# Designing a minibinder for a RiboL-PSP-HEPN domain

The site on this RiboL-PSP-HEPN domain-containing protein from Bacillota posed a problem of mixed chemistry. Aromatic and aliphatic side chains lay among charged residues and exposed backbone groups, so a binder had to cover greasy surface without stranding polar atoms. All structures and outcomes here were computed, and however reasonable the effects on binding look, none was measured.

Target sequence: MSEQKRSKEYKHLEKRISQIEKNFKFNQSINGITNLQADRLRGLRLLCHAELEDYFESVALKLLTKAEKRWVEKKIANYNLSSLFIWHDKIDKNDTNDTKARMIIADYRKEIKSNHGIKEDNIKKLFGPLGYKTDDFDSTFISTLSSFGALRGETAHMSANKTQQPLDQNTELKRIKDLLKGIADFEDVLNSK

Starting binder: MPEVEFDVIDKLMSNPEFKKLKSEFYNDKRFGSPDSDGSEDAFGEYFDVLYDKGFELLAKLRK

Structure prediction before any mutation:
């Protein structure tokens, strides 16, 4: 029952995270980690971040596609499309509603495509136009997600000798596990509207 | 989470109160910035006020 409530996008995310963790796993010494092991942890962080980013963008696109299909087939605006009409700032007053909806959908699709990251601002920009306020989501989850995104930015732009945060495999694995748990709750929020 | 028919959206888009609401937010510099990924404050305030009032109007127009 509860497993059927998780989206295909979530199940895909779980599978990809598990595969990445298995590929980058190592036996961590009491005396710290080698440079190779540090590079493996940096790779784990970057690849999991990419999968998380793809997850959020894919879920946003799914919601948009469902809203578009509903409107095309029945001329009904669901919650997400109604929110997009409220959100969109550049609607020609003389356009037909079909043209307006097409423009709004196209403009929001561009927002998804231009998204780079998983920080709080990215989540707001992806899901706000669809009708999800920041306060709808658990603040601890959003904070953890933003922190992980900031660590990924540091990892991607700095050499190993300049990334001075202590690297610990168990800490990274726990952080990722907490994020997956938070995403399950995030989906419940999306489904509640 | 009510779905609305096509003509209700048309009524919303023509509604003077809604037009005023959107004009107020379109003209706020916080909402139109092309490089606004650092504008988290404007993002939150924007969605809290715009959506609450926008959906309230939509509900009224729905019969």
């Amino acid at each position: 029952m509860s497993e059927q409530k998780r989206s295909k996008e979530y199940k895909h995310l779980e599978k990809r995270i598990s595969q990445i963790e298995k590929n980058f796993k190592f036996n961590q010494s009491i005396n710290g980690i080698t440079n190779l092991q540090a590079d493996r942890l940096r790779g784990l962080r970057l690849l999991c971040h990419a999968e998380l980013e793809d997850y959020f963008e894919s879920v946003a696109l799914k919601l948009l596609t469902k809203a578009e299909k509903r409107w095309v087939e029945k001329k009904i605006a669901n919650y997400n499309l109604s929110s997009l009409f409220i959100w969109h700032d550049k609607i020609d007053k003389n356009d037909t509603n079909d043209t307006k909806a097409r423009m709004i959908i196209a403009d929001y699709r561009k927002e998804i495509k231009s998204n780079h990251g998983i920080k709080e601002d990215n989540i707001k920009k992806l899901f706000g136009p669809l009708g999800y306020k920041t306060d709808d989501f658990d603040s601890t989850f959003i904070s953890t997600l933003s922190s992980f995104g900031a660590l990924r930015g540091e990892t991607a732009h700095m050499s190993a000798n300049k990334t001075q945060q202590p690297l610990d495999q168990n800490t990274e694995l726990k952080r990722i596990k907490d994020l997956l748990k938070g995403i399950a709750d995030f989906e419940d929020v999306l489904n509640s509207k | 989470m009510p779905e609305v028919e096509f003509d209700v959206i048309d009524k919303l888009m023509s509604n003077p109160e809604f037009k005023k609401l959107k004009s107020e937010f379109y003209n706020d510099k916080r909402f139109g910035s092309p490089d606004s990924d650092g504008s988290e404050d404007a993002f939150g305030e924007y969605f809290d006020v715009l959506y609450d009032k926008g959906f309230e109007l939509l509900a009224k127009l729905r019969k």

The binder had an N-terminal tail and three helices. It was 63 residues long, so every higher number below belongs to the target. Each candidate added mutations to the current lead, initially the starting binder, and was compared with it.

## F6Y, F47Y, F55L

This first candidate was a poorer predicted binder. Y6 gained hydrogen bonds with the target's N97, and Y47 bonded to the G128 backbone but left P129. On helix 3, F55 had covered Y79, S82, S83 and I86, whereas leucine reached only I86. The lost packing may have outweighed the new polar contacts.

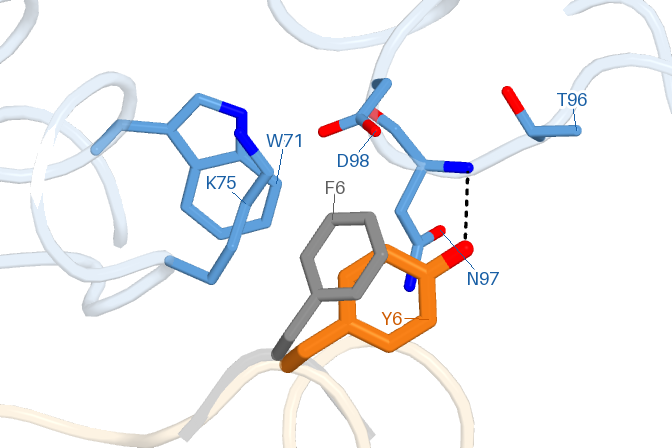
F6Y near the target's W71, K75 and N97, with the old side chain gray, the new one orange and target residues blue. In every panel, a dashed line is a polar contact in that particular model; the text goes by what most predictions agree on, which may be fewer bonds.

## I9F, F43Q

The predicted effect of I9F with F43Q was negative. F9 added the target's S82 to its helix 1 contacts, but Q43 gave up phenylalanine's packing on K125. The binder's F6 and K22 also lost hydrogen bonds to the K75 and F85 backbones, perhaps because the larger ring shifted the fit.

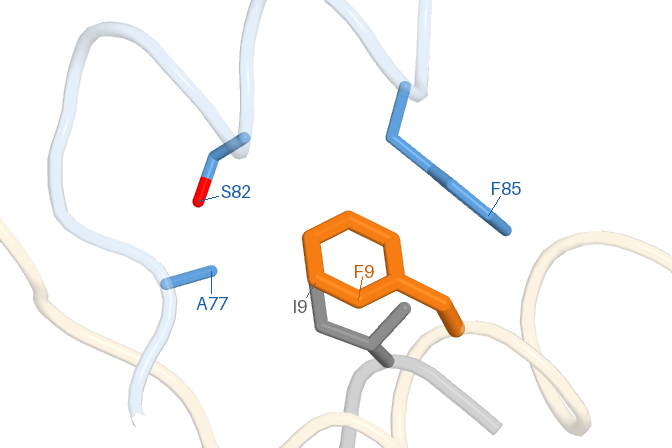
I9F beside the target's A77, S82 and F85.

## E5T, D10N, Y26F

Together these left predicted affinity essentially unchanged, and none was kept. Position 5 still only grazed the target's K75, and N10 hydrogen-bonded to N97 where aspartate had packed. F26 lay against D89 as tyrosine had, suggesting that the hydroxyl was dispensable.

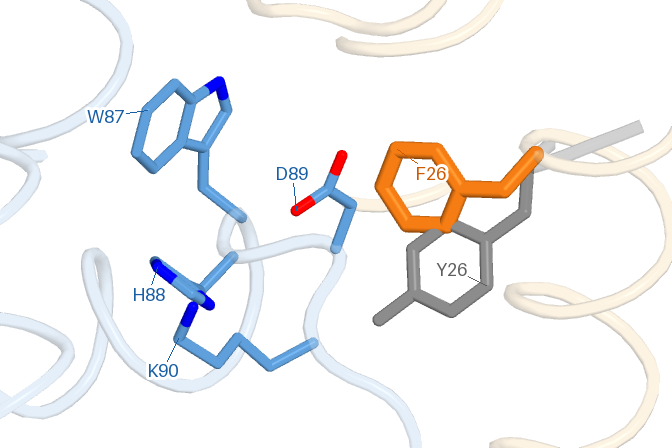
Y26F beside the target's W87, H88 and D89.

## E3S, M13I

This pair was expected to reduce affinity. In the tail, E3 had formed a salt bridge with the target's R70 and packed on I76 and N78. The shorter, neutral serine managed a hydrogen bond to R70 and lost N78, which I13's added contacts with I91 and K100 apparently could not offset.

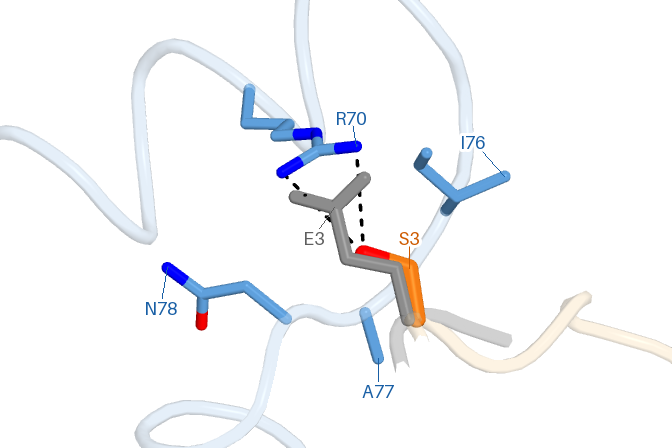
E3S near the target's R70, I76 and N78.

## P2L, E5T, Y51R

These three were expected to enhance affinity and entered the current lead. Unlike proline, leucine has a backbone NH, and L2 gained a main-chain hydrogen bond with the target's Y79, plausibly securing the tail. R51 kept tyrosine's bond to the G128 backbone but moved its packing from S83, I86 and W87 to G131 and K133. T5 stayed peripheral, and no mutation could be credited alone.

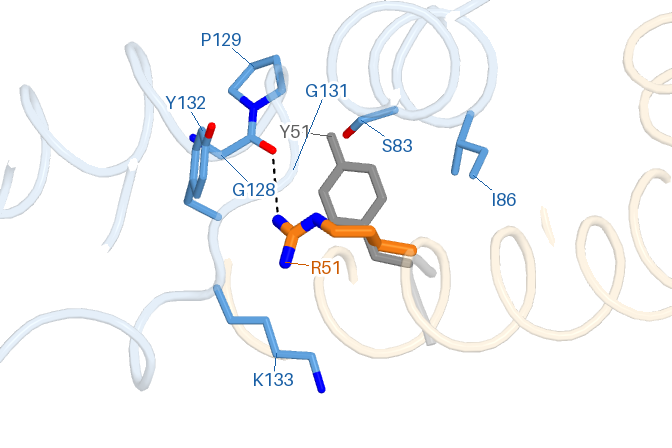
Y51R among the target's S83, I86, G128, G131 and K133.

## F6M, K22F

The result was a much poorer predicted binder. M6 still packed on the target's W71 and N97 and added F85. From helix 2, K22 had hydrogen-bonded to the backbone of F85, I86 and H88. An ammonium group suits such a cluster of carbonyls, whereas phenylalanine could only rest on H88 and D89.

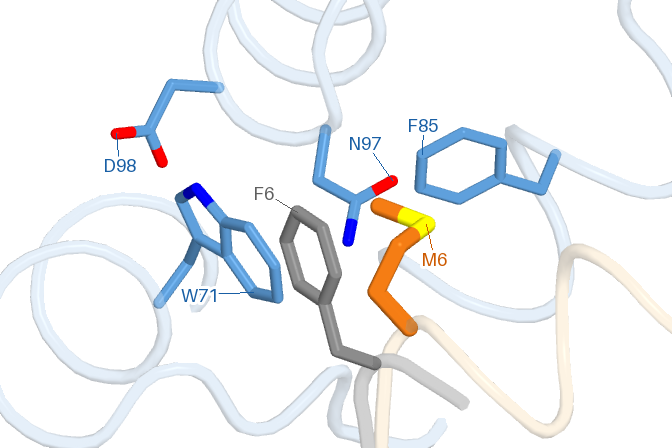
F6M near the target's W71, F85 and N97.

## I9M, F18D

Here the predicted effect was strongly negative, and no reliable complex emerged. I9 had packed on the target's A77, S82 and F85, and F18 on I86. A carboxylate in that nonpolar setting would probably be costly, but there were no new contacts to interpret.

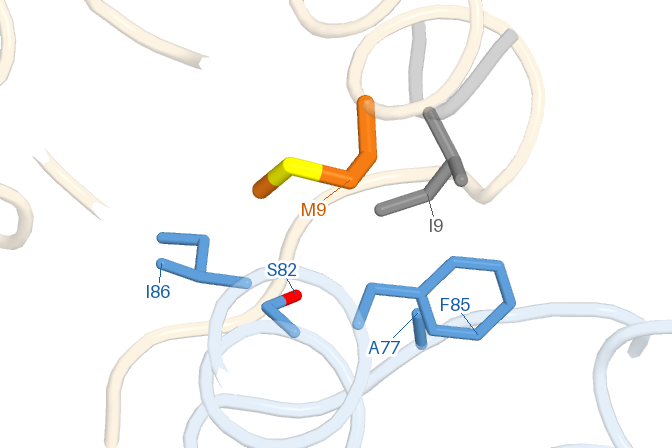
I9M near the target's A77, S82, F85 and I86.

## M1S, F6M

This combination was a better predicted binder and became the current lead. S1 kept methionine's contact with the target's K193 and added a hydrogen bond to its backbone. The flexible M6 again reached F85 as well as W71 and N97. Its presence in an improved design pointed to K22F as the cause of the earlier large loss.

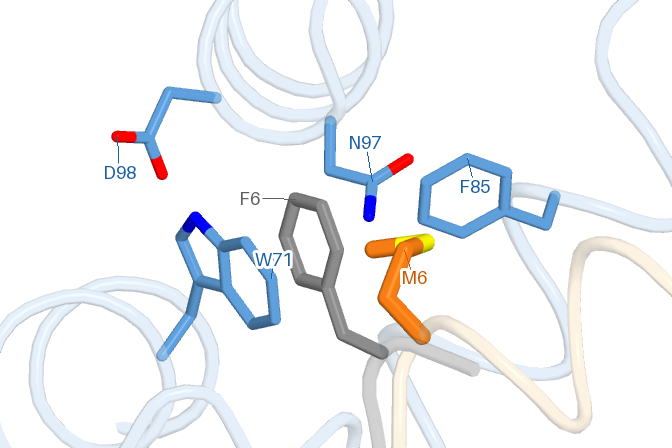
F6M against the target's W71, F85 and N97.

## E3Y, F18V

These mutations were expected to reduce affinity sharply. Y3 packed on the target's R70, I76 and N78 but could not form the salt bridge, while valine no longer reached I86 as F18 had. Either loss could have been responsible.

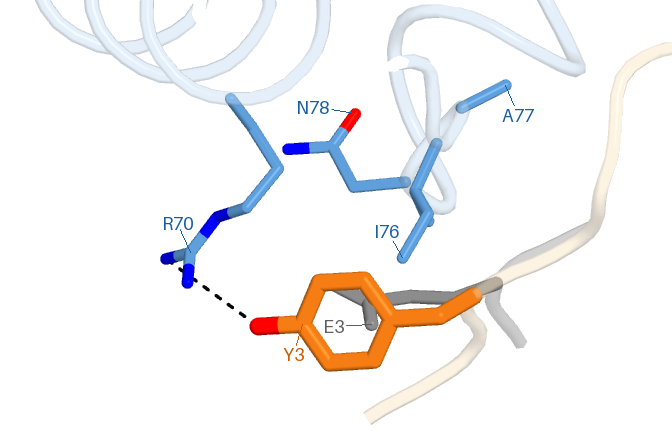
E3Y beside the target's R70, I76 and N78.

## L2I, V4W, R51I, L58M

The predicted effect of this set was negative. I2 and W4 kept their main-chain bonds and added packing on the target's Y79 and S82, respectively, while M58 remained marginal. I51 exchanged arginine's G128 bond and its G131 and K133 contacts for S83 and I86. The binder's I9 lost A77 and S82, possibly crowded out by tryptophan.

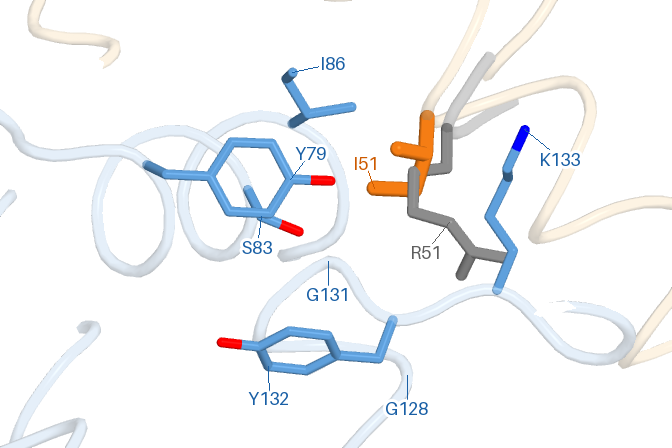
R51I among the target's S83, I86, G128 and K133.

## M13L, Y26F, E40L, F47D

Predicted affinity held about level, and the current lead stayed. L13 added the target's I91, and F26 added W87 and H88. L40 lost both a salt bridge to K125 and a repulsion from D121, which may have cancelled. D47 kept only W87 of phenylalanine's contacts, so that ring seemed less essential than its packing implied.

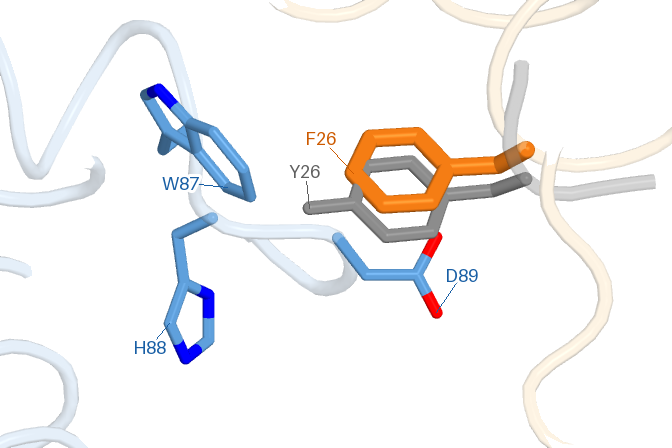
Y26F against the target's W87, H88 and D89.

## L50W, R51Q, F55W, L58I

This reworking of helix 3 gave a far poorer predicted binder. W50 gained contact with the target's D89 and a bond to the I86 backbone, W55 kept phenylalanine's partners, and I58 packed on I86. Q51, however, lost the G128 bond and only brushed the surface. The binder's M6 and I9 also lost contacts, so the two indoles may have been too bulky.

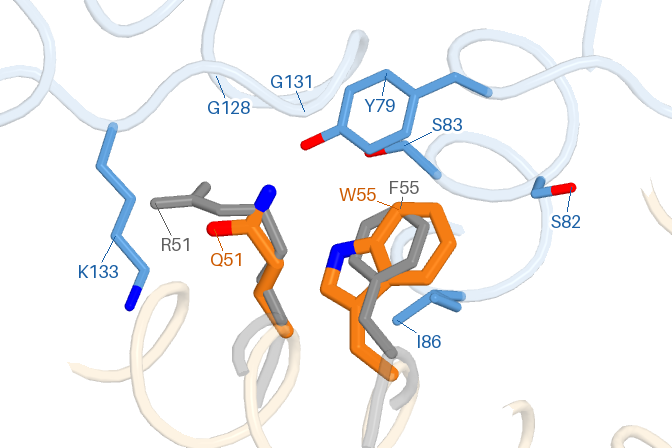
R51Q and F55W facing the target's Y79, S83, I86 and G128.

## K22Q, R51Y

The pair was expected to reduce affinity. Y51 traded the G128 bond for bonds to the target's Y79 and the G131 backbone. Neutral Q22 retained only the H88 backbone bond, again suggesting that lysine suited this spot, although the mutations were not separated.

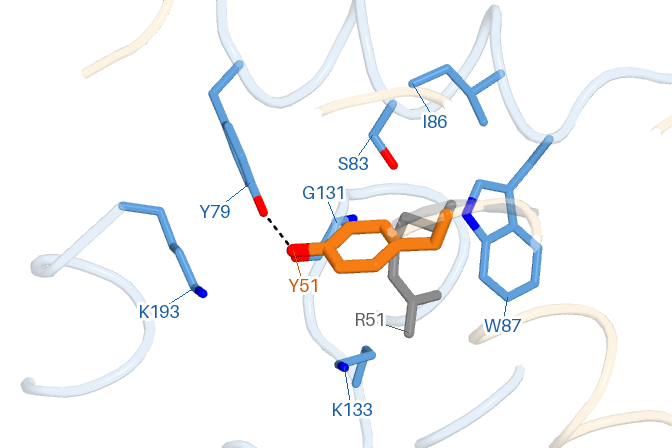
R51Y near the target's Y79, W87, G131 and K133.

## V4A, K22R, Y26H, D52Y

This candidate was a poorer predicted binder. A4 and H26 preserved their contacts with the target's A77 and D89, but Y52 forfeited the salt bridge to K133. R22 bonded to the H88 backbone and lost F85 and I86, so charge alone did not reproduce lysine's geometry.

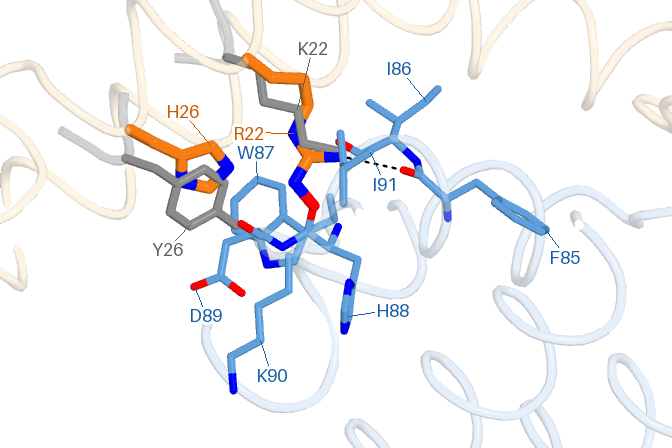
K22R and Y26H near the target's F85, I86, H88 and D89.

## S1G, M13L, Y26F, R51M

The predicted effect was roughly neutral, and nothing was carried forward. G1 lost the bond to the target's K193, L13 moved from F85 to I91, and F26 stayed on D89. M51 packed on S83 and I86 without bonding to G128, which argued against arginine being indispensable.

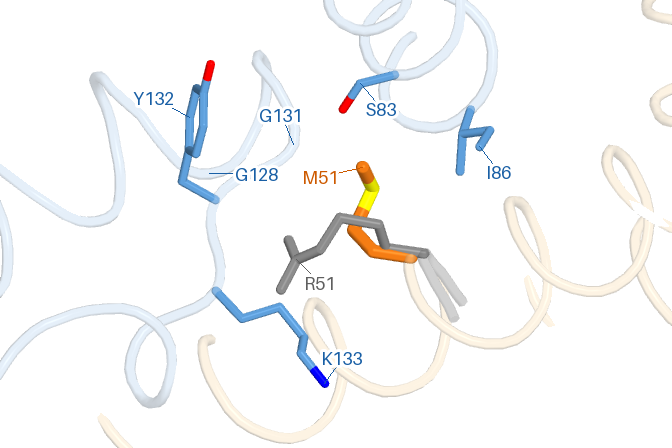
R51M among the target's S83, I86, G128 and K133.

## E3D, F47L, G54L

These were expected to reduce affinity greatly, and the binder could not be placed with confidence. Aspartate shortened the side chain that had reached the target's R70, L47 removed a ring from W87, and L54 added bulk where glycine had skimmed I86. A clash there was conceivable but unconfirmed.

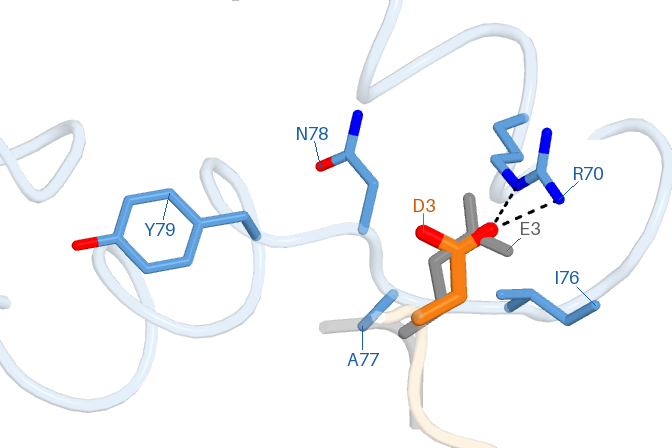
E3D near the target's R70, I76 and N78.

## L2I, L12I, E40G, R51K

The predicted effect was severely negative, with no dependable binding mode. The original residues had contacted the target's Y79, I86, K125 and G128, respectively. Glycine and β-branched isoleucine can weaken helices, but the contacts offered no explanation.

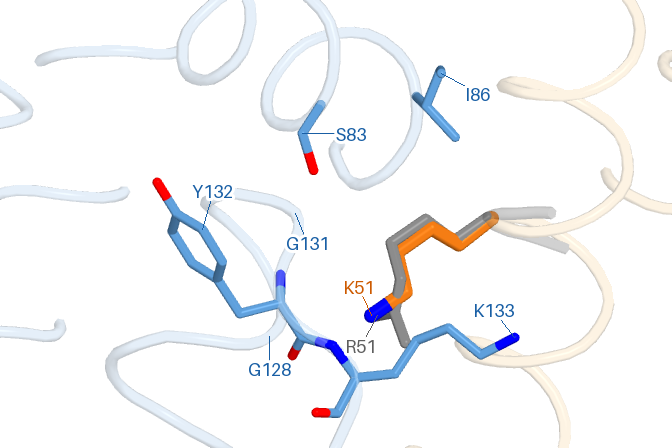
R51K near the target's G128, G131 and K133.

## S14D, F25Y, Y26L, D35G

This set was expected to enhance affinity and was adopted. On helix 2, F25 had made no steady contact, whereas Y25 hydrogen-bonded to the backbone of the target's W87, presumably through its hydroxyl. L26 still packed on D89, and positions 14 and 35 stayed off the interface. The new bond was a plausible, though not isolated, source of the gain, which came despite the binder's I9 losing A77 and S82.

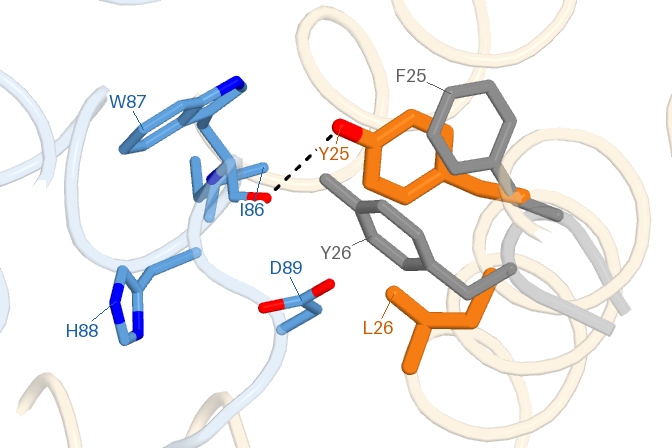
F25Y and Y26L beside the target's I86, W87, H88 and D89.

## What the target wants from a binder

The best design carried M1S, P2L, E5T, F6M, S14D, F25Y, Y26L, D35G and Y51R. It was a far better predicted binder than the start, with a confidently modelled interface.

Final binder: SLEVTMDVIDKLMDNPEFKKLKSEYLNDKRFGSPGSDGSEDAFGEYFDVLRDKGFELLAKLRK

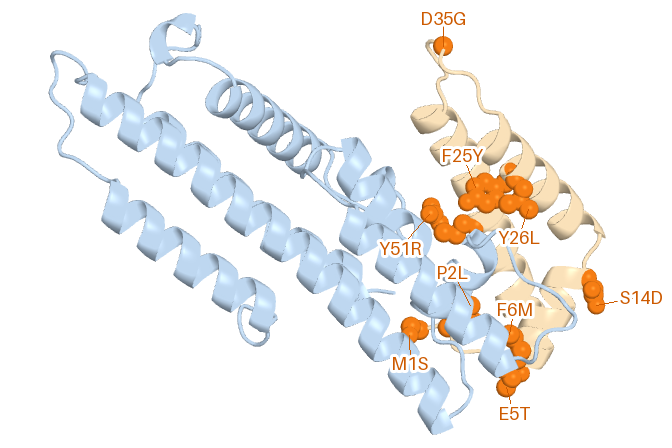
The whole final complex, with the target pale blue, the binder pale orange and side chains that differ from the start as orange spheres.

The predictions favored a nonpolar cover over the target's F85 and I86, supplied by the binder's M6, I9, L12, M13, F18, L50 and F55. Around it they favored hydrogen bonds to the target's backbone: from the main chain at positions 2 and 4 to Y79 and A77, from lysine at 22 to F85, I86 and H88, and from tyrosine at 25 to W87. Acidic side chains at 3 and 52 complemented R70 and K133.

Positions 13 and 26 accepted other hydrophobic residues, and 47 and 51 allowed some latitude. The changes to avoid were replacing E3 or K22, removing the ring at 18 or 55, and adding bulk at 50 or 54 near I86. Each appeared only in poorer predicted binders, though always alongside other mutations.